Editing a minibinder against a Sedimentibacter sulfur carrier protein

The target was a sulfur carrier protein from Sedimentibacter, or possibly one domain of it: MITVNNREIEFHQGMTLAEAIKESGEMLDTMTIVFMDDNVFQHDKLHEKMLEGFENIKLLKIVSGG

The starting minibinder was: SYEAEQERILKVLKKLYFKLKKIKSKREKIKVVKEYAKKYGLYDFFRDVMYAYNGSAEPFDFNSLKDMKKLLNALEQIGEALPVVHGWKEDDD

In silico complex, binder last:
Amino acid sequence: MITVNNREIEFHQGMTLAEAIKESGEMLDTMTIVFMDDNVFQHDKLHEKMLEGFENIKLLKIVSGG
Amino acid sequence: SYEAEQERILKVLKKLYFKLKKIKSKREKIKVVKEYAKKYGLYDFFRDVMYAYNGSAEPFDFNSLKDMKKLLNALEQIGEALPVVHGWKEDDD
Repeated sequence: MITVNNREIEFHQGMTLAEAIKESGEMLDTMTIVFMDDNVFQHDKLHEKMLEGFENIKLLKIVSGG
Repeated sequence: SYEAEQERILKVLKKLYFKLKKIKSKREKIKVVKEYAKKYGLYDFFRDVMYAYNGSAEPFDFNSLKDMKKLLNALEQIGEALPVVHGWKEDDD
């Protein structure tokens, strides 16, 4: 099971990090930081990162507070 | 405004990234991160970073060396990821 901001995403073989974010419906802009488990990923490398089916992905907007 | 706050934080992250690259000691890096959090009002943002980085809502303690080491790792990775998107150069301000 893959999650994006705690939203469950159905895994399939060959799925990339970019595809998981797209499937989540989240908007990715230059002010978004992409975390997967304990790593941060560059936007231009998202399409190269193959998932294994157990990843937890967090998208953080620069400005979150409170 | 929301956009102004985004730009403010981004500029501080840029300054922090280049400052940290000049420091060898992890303890000195942590000291700088704490100074920046206080000086630029980034405690809440750094807490949000840790929530995202840890993948859970674990309590974050700026006085814990363990927690600060994790924050430093996250901030250094953020610093490596952001220059590509924003075209950062050390003296471009």

All structures and effects on binding below came from computation, and none was measured by experiment.

The first variant carried Q6A/A81R on the binder, and computed binding went down. Q6, in the first helix, had rested against the target's M31 and hydrogen-bonded to the backbone of its I62, while alanine only touched target V63. In the fourth helix, R81 added a hydrogen bond to the target's V40 backbone, but that did not rescue the pair.

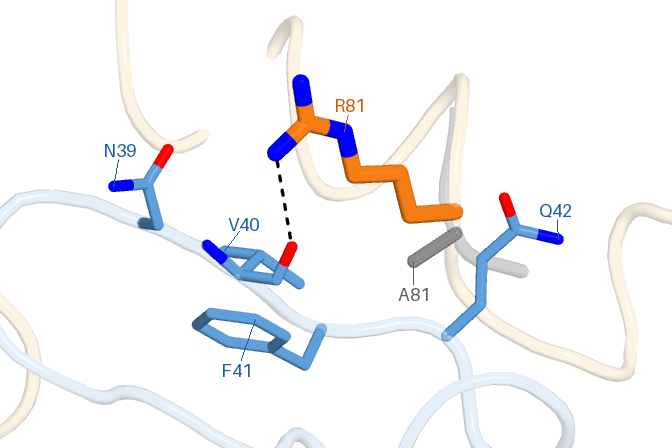
A81R beside target V40 and Q42, with the old side chain in gray, the new one in orange and target residues in blue. Throughout, dashed lines are the polar contacts of just the one model drawn; the text counts only contacts that most of the models share.

With Y2L/V49F, computed binding fell sharply. Y2 had leaned on target V63, and V49, in the third helix, on target F35 and L60. The variant could not be placed reliably, so its contacts are unknown. Phenylalanine may have been too bulky for the valine's space, though losing the tyrosine could also have mattered.

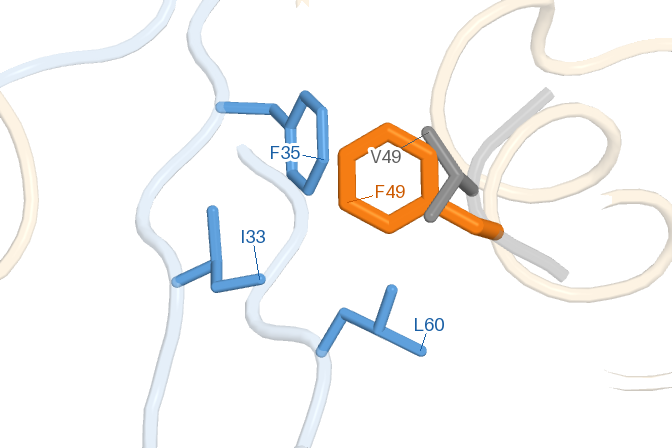
V49F near target I33, F35 and L60, with the variant laid onto the earlier design's pose.

V85E left computed binding about where it was. Near the end of the fourth helix, valine had touched target T30 and H43. Glutamate gave up T30 and hydrogen-bonded to the H43 backbone, while bonds to target I62 and Q42 disappeared elsewhere. Gains and losses may have cancelled, and the starting design stayed in place.

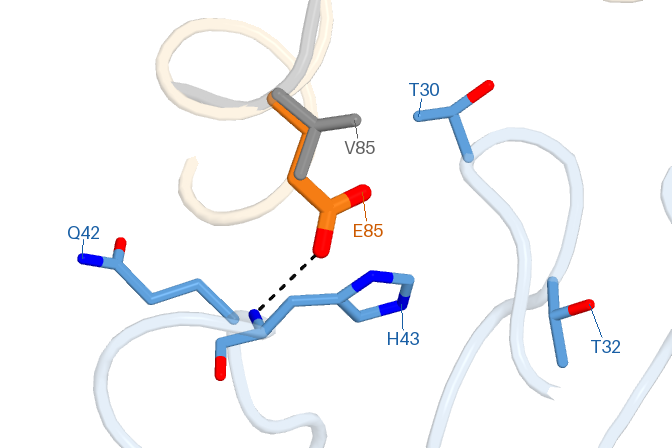
V85E with target T30, T32, Q42 and H43.

Y53A/I78V also made little difference to computed binding. Alanine kept the tyrosine's contact with target F35 but lost target D38, including a backbone hydrogen bond. Valine reached only I33 of the target's I33, F35 and V40, all of which isoleucine had touched. Both larger side chains therefore seemed dispensable here.

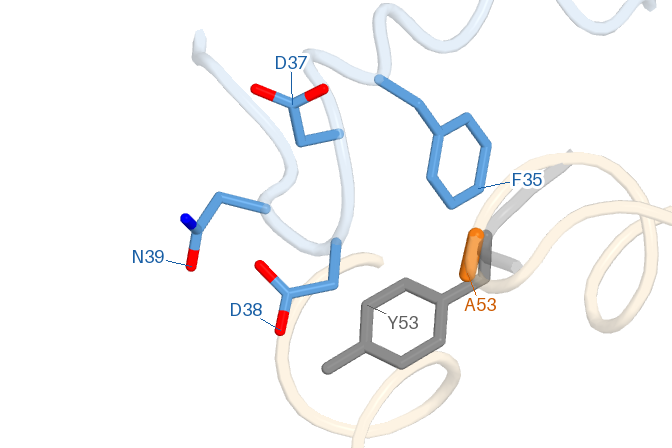
Y53A with target F35, D37, D38 and N39.

Computed binding held steady with E5K/V84S. Binder E5 had only grazed target V63, and lysine found no lasting partner. Serine settled against target Q42, which valine had merely brushed. Both positions lay at the margin of the interface, which may explain why a charge reversal and a new hydroxyl were tolerated.

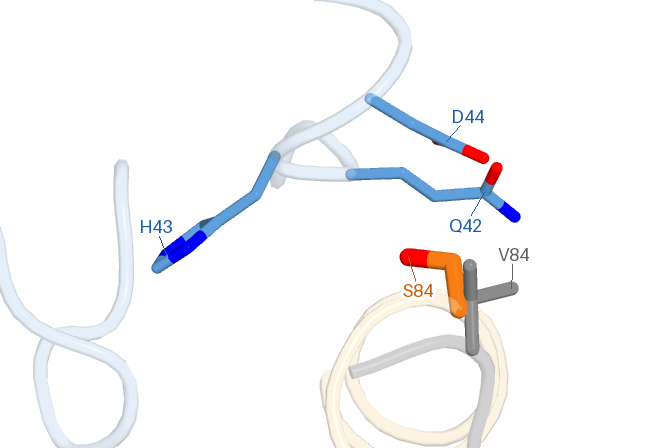
V84S near target Q42, H43 and D44.

The next variant, E7R/L10I, produced no clear change in computed binding. Both original residues had met the target's M31 from the first helix. Arginine let go of it, while isoleucine kept it and also reached target I62. Retaining a hydrophobic side chain at position 10 plausibly preserved what the methionine needed.

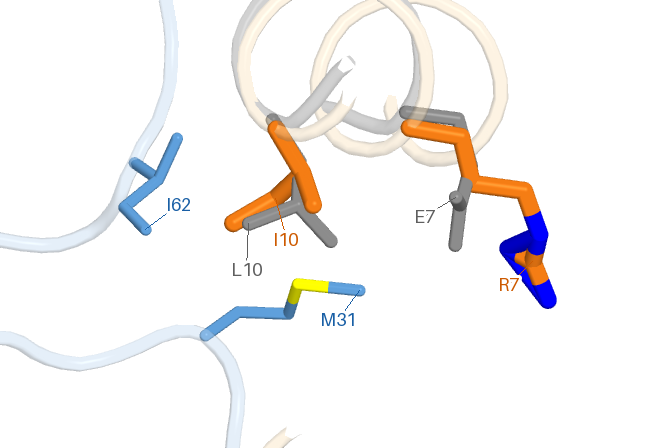
L10I and E7R with target M31 and I62.

F45I/A74P sent computed binding far down. Binder F45 had lain against target L60, and the shorter isoleucine made no stable contact. A74 had only skimmed target V40, but proline lacks the backbone NH that a helix relies on and may have distorted the fourth helix. Either edit could account for the drop.

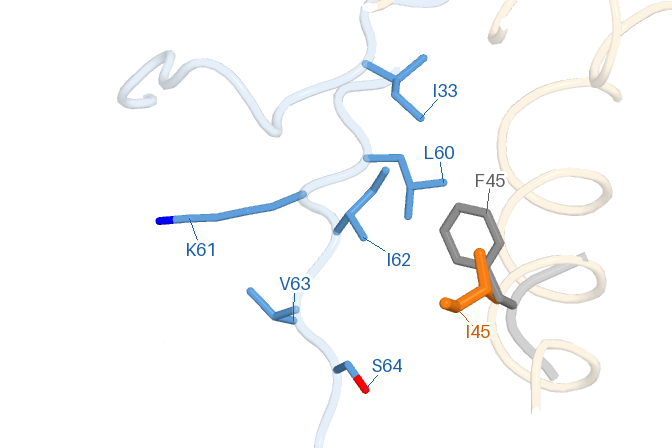
F45I with target I33 and the stretch from L60 to S64.

Computed binding went down with E5I/H86N. Isoleucine at position 5 stayed as marginal to target V63 as glutamate had been. H86 had hydrogen-bonded to the target's T30 backbone and nestled against T30 and M31, and asparagine kept none of this. The lost histidine was the likelier cause, although it was not tested alone.

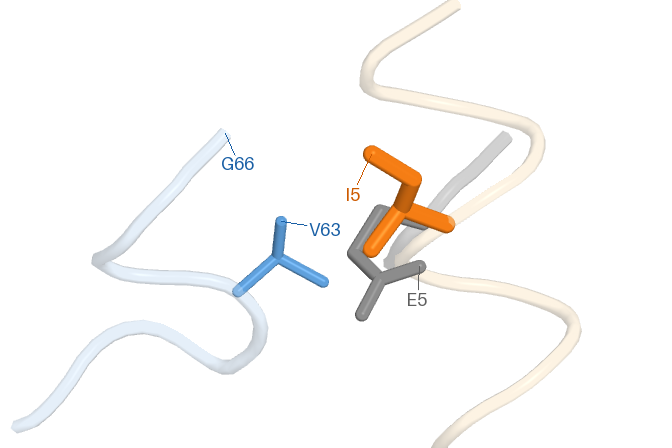
E5I near target V63 and G66.

Y53A/N54T raised computed binding and became the best design so far. A53 again kept target F35 and lost D38, and neither residue at position 54 held a contact. Nearby, however, binder Y51 gained a hydrogen bond to target N6, and Y51 and A52 both met target K58. The third helix may have settled differently against the target's strands, though neither edit can be credited alone.

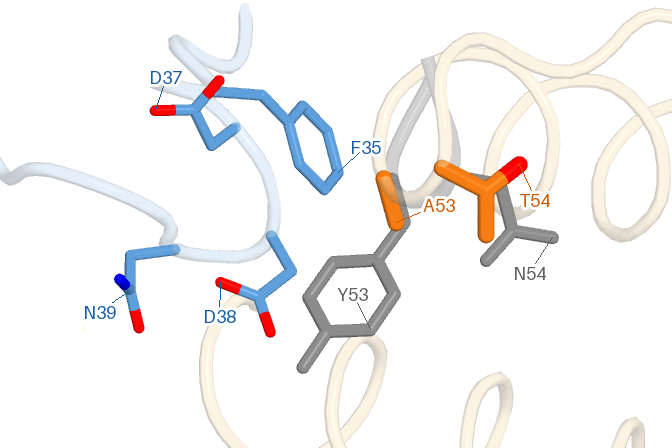
Y53A and N54T with target F35, D37, D38 and N39.

On that new background, L10K/Q77T lowered computed binding steeply. L10 had covered target M31, and Q77 had hydrogen-bonded to the backbone of target D38 and V40. No trustworthy arrangement of the complex emerged. A charge beside the methionine could have been costly, as could a threonine too short to reach the backbone.

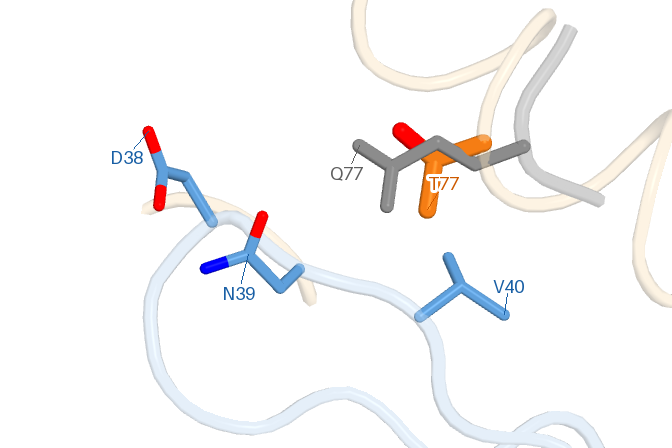
Q77T near target D38, N39 and V40, with the variant laid onto the earlier design's pose.

A52K alone was enough to drive computed binding far down. Alanine had sat against target F35 and K58. Lysine touched both and added target L60, but binder Y51 lost its hold on target N6 and K58. A long, positive side chain probably fitted poorly between hydrophobic residues and another lysine, despite its wider reach.

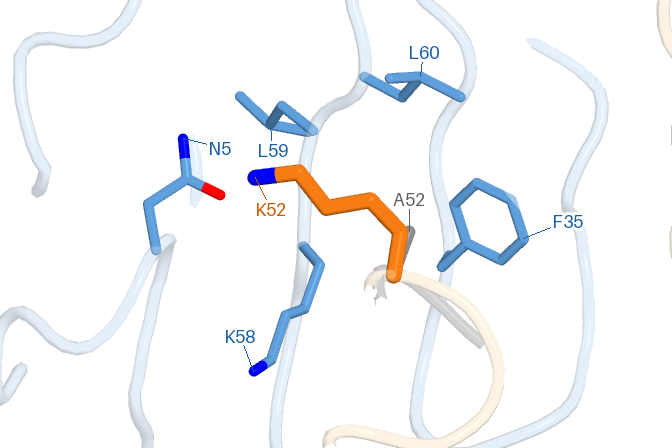
A52K with target F35, K58 and L60.

Computed binding went up with E7M/P83A, making this the best design so far. Methionine only brushed target M31, where glutamate had made fuller contact, and position 83 had no steady partner before or after. Binder Q77 even lost its bond to target D38. The contacts did not explain the gain, though replacing proline may have steadied the end of the fourth helix.

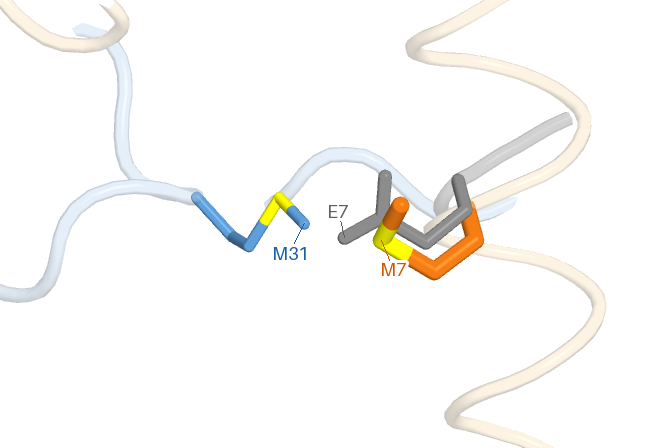
E7M beside target M31.

K31A had no appreciable effect on computed binding and was not kept. This binder position lay in the second helix, where neither lysine nor alanine made a lasting contact with the target.

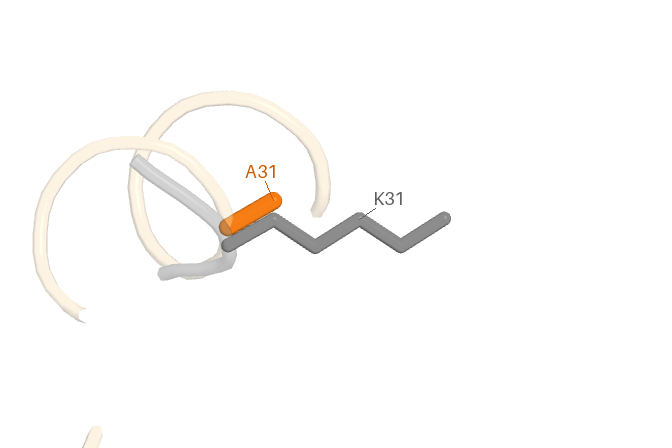
K31A, with no target residue close enough to be drawn.

L10K/Q77N brought a large fall in computed binding. Lysine still lay against target M31, now putting a charged residue beside that nonpolar side chain. Asparagine touched target V40 but, one carbon shorter than glutamine, missed the hydrogen bond to its backbone. Since both L10K variants also changed Q77, the two effects could not be separated.

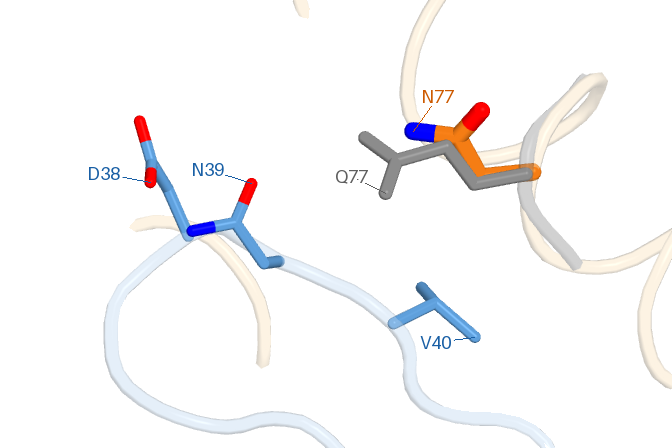
Q77N with target D38, N39 and V40.

After I9L/D44E, computed binding was essentially unchanged. Leucine kept the first helix against target I62 and V63 while losing S64, and the longer acid at binder position 44 rested against target G65. Both edits preserved the chemistry of their side chains, which probably explains the tolerance.

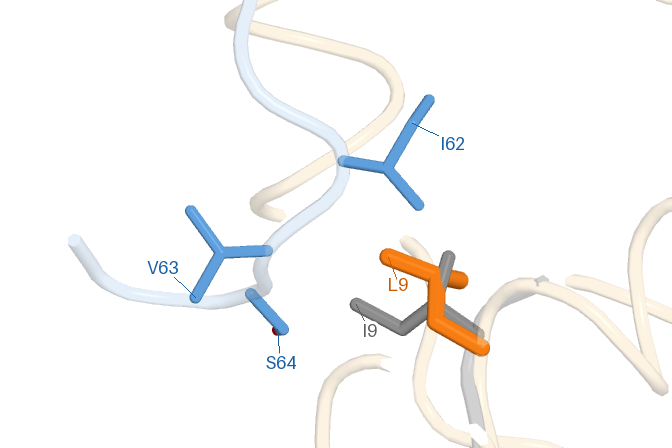
I9L with target I62, V63 and S64.

V85E was tried again, and this time computed binding rose, so it joined the best design so far. Glutamate touched target T30 just as valine had, while binder Q77 regained its hydrogen bond to the target's D38 backbone. That indirect change may have helped. The same edit had been neutral in the starting design, so its value apparently depended on the edits made since.

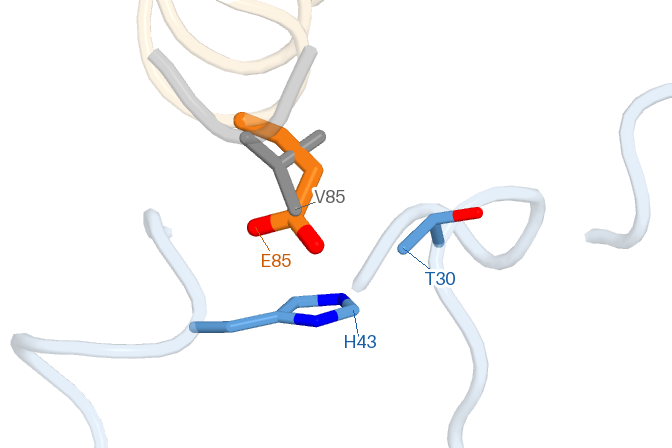
V85E with target T30 and H43.

Y36F/I78V barely moved computed binding. Binder position 36, in the second helix, had no steady target contact with or without its hydroxyl. V78 kept target I33 and lost F35, again suggesting that a slightly smaller hydrophobic residue was enough there.

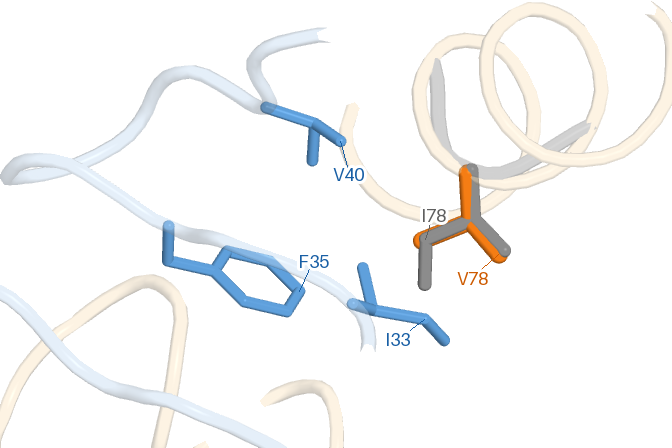
I78V with target I33, F35 and V40.

Computed binding dropped a long way with D44K/F45A. Binder position 44 remained peripheral, grazing target G66 instead of S64. Alanine at 45 lost target L60 and scarcely reached I62. Together with the F45I variant, this pointed to a need for the large aromatic ring, although each had carried a second edit.

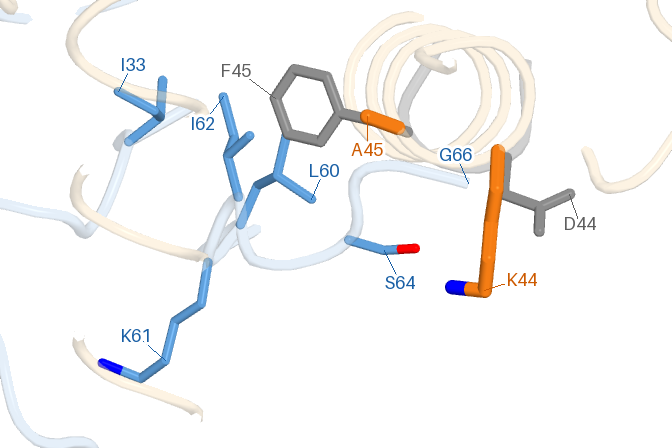
F45A and D44K near target L60, I62, S64 and G66.

A52G/Q77V took computed binding down heavily. Glycine only skimmed target F35, against which alanine's methyl group had rested, and it may also have loosened the helix. Valine still touched target V40, but its side chain could not form glutamine's hydrogen bonds to the D38 and V40 backbone. Both losses may have contributed.

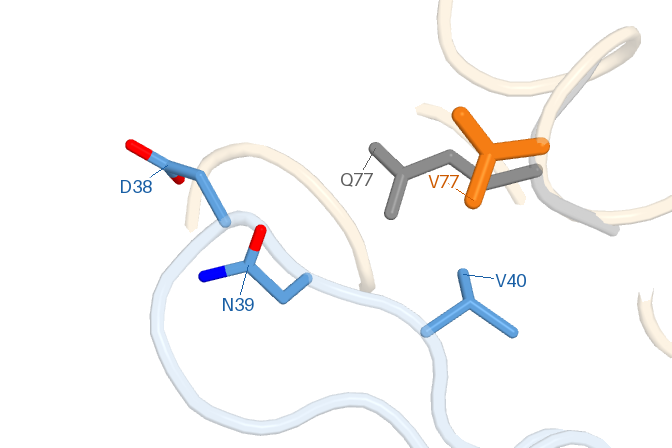
Q77V with target D38, N39 and V40.

The best design overall combined E7M, Y53A, N54T, P83A and V85E. Its computed binding was far above that of the start, and its interface was predicted with confidence: SYEAEQMRILKVLKKLYFKLKKIKSKREKIKVVKEYAKKYGLYDFFRDVMYAATGSAEPFDFNSLKDMKKLLNALEQIGEALAVEHGWKEDDD

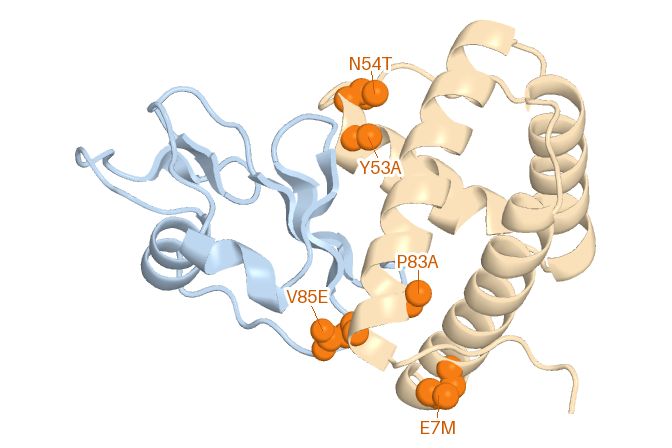
The whole final complex, with the target in pale blue, the binder in pale orange and side chains that differ from the start as orange spheres.

For this target, the predictions favor hydrophobic cover over its strand residues I33, F35 and L60 and its loop residues M31, I62 and V63. On the binder, that meant an aromatic F45 and a compact V49 against target L60, isoleucine or leucine at positions 9 and 10, and isoleucine or valine at 78. Small alanines at 52 and 53 suited target F35, with binder Y51 reaching target N6 and K58 beside them.

The predictions also favor polar side chains that reach the target's exposed backbone: binder Q77 for D38 and V40, and binder H86 for T30. Glutamate at binder position 85 helped only after other edits were in place.

The clearest thing to avoid is lysine at binder position 52, which sharply lowered computed binding on its own. Paired edits also argue against glycine there, shrinking F45, enlarging V49, replacing Q6, Q77 or H86 with shorter residues, and placing lysine at 10 or proline at 74, though their individual costs remain uncertain.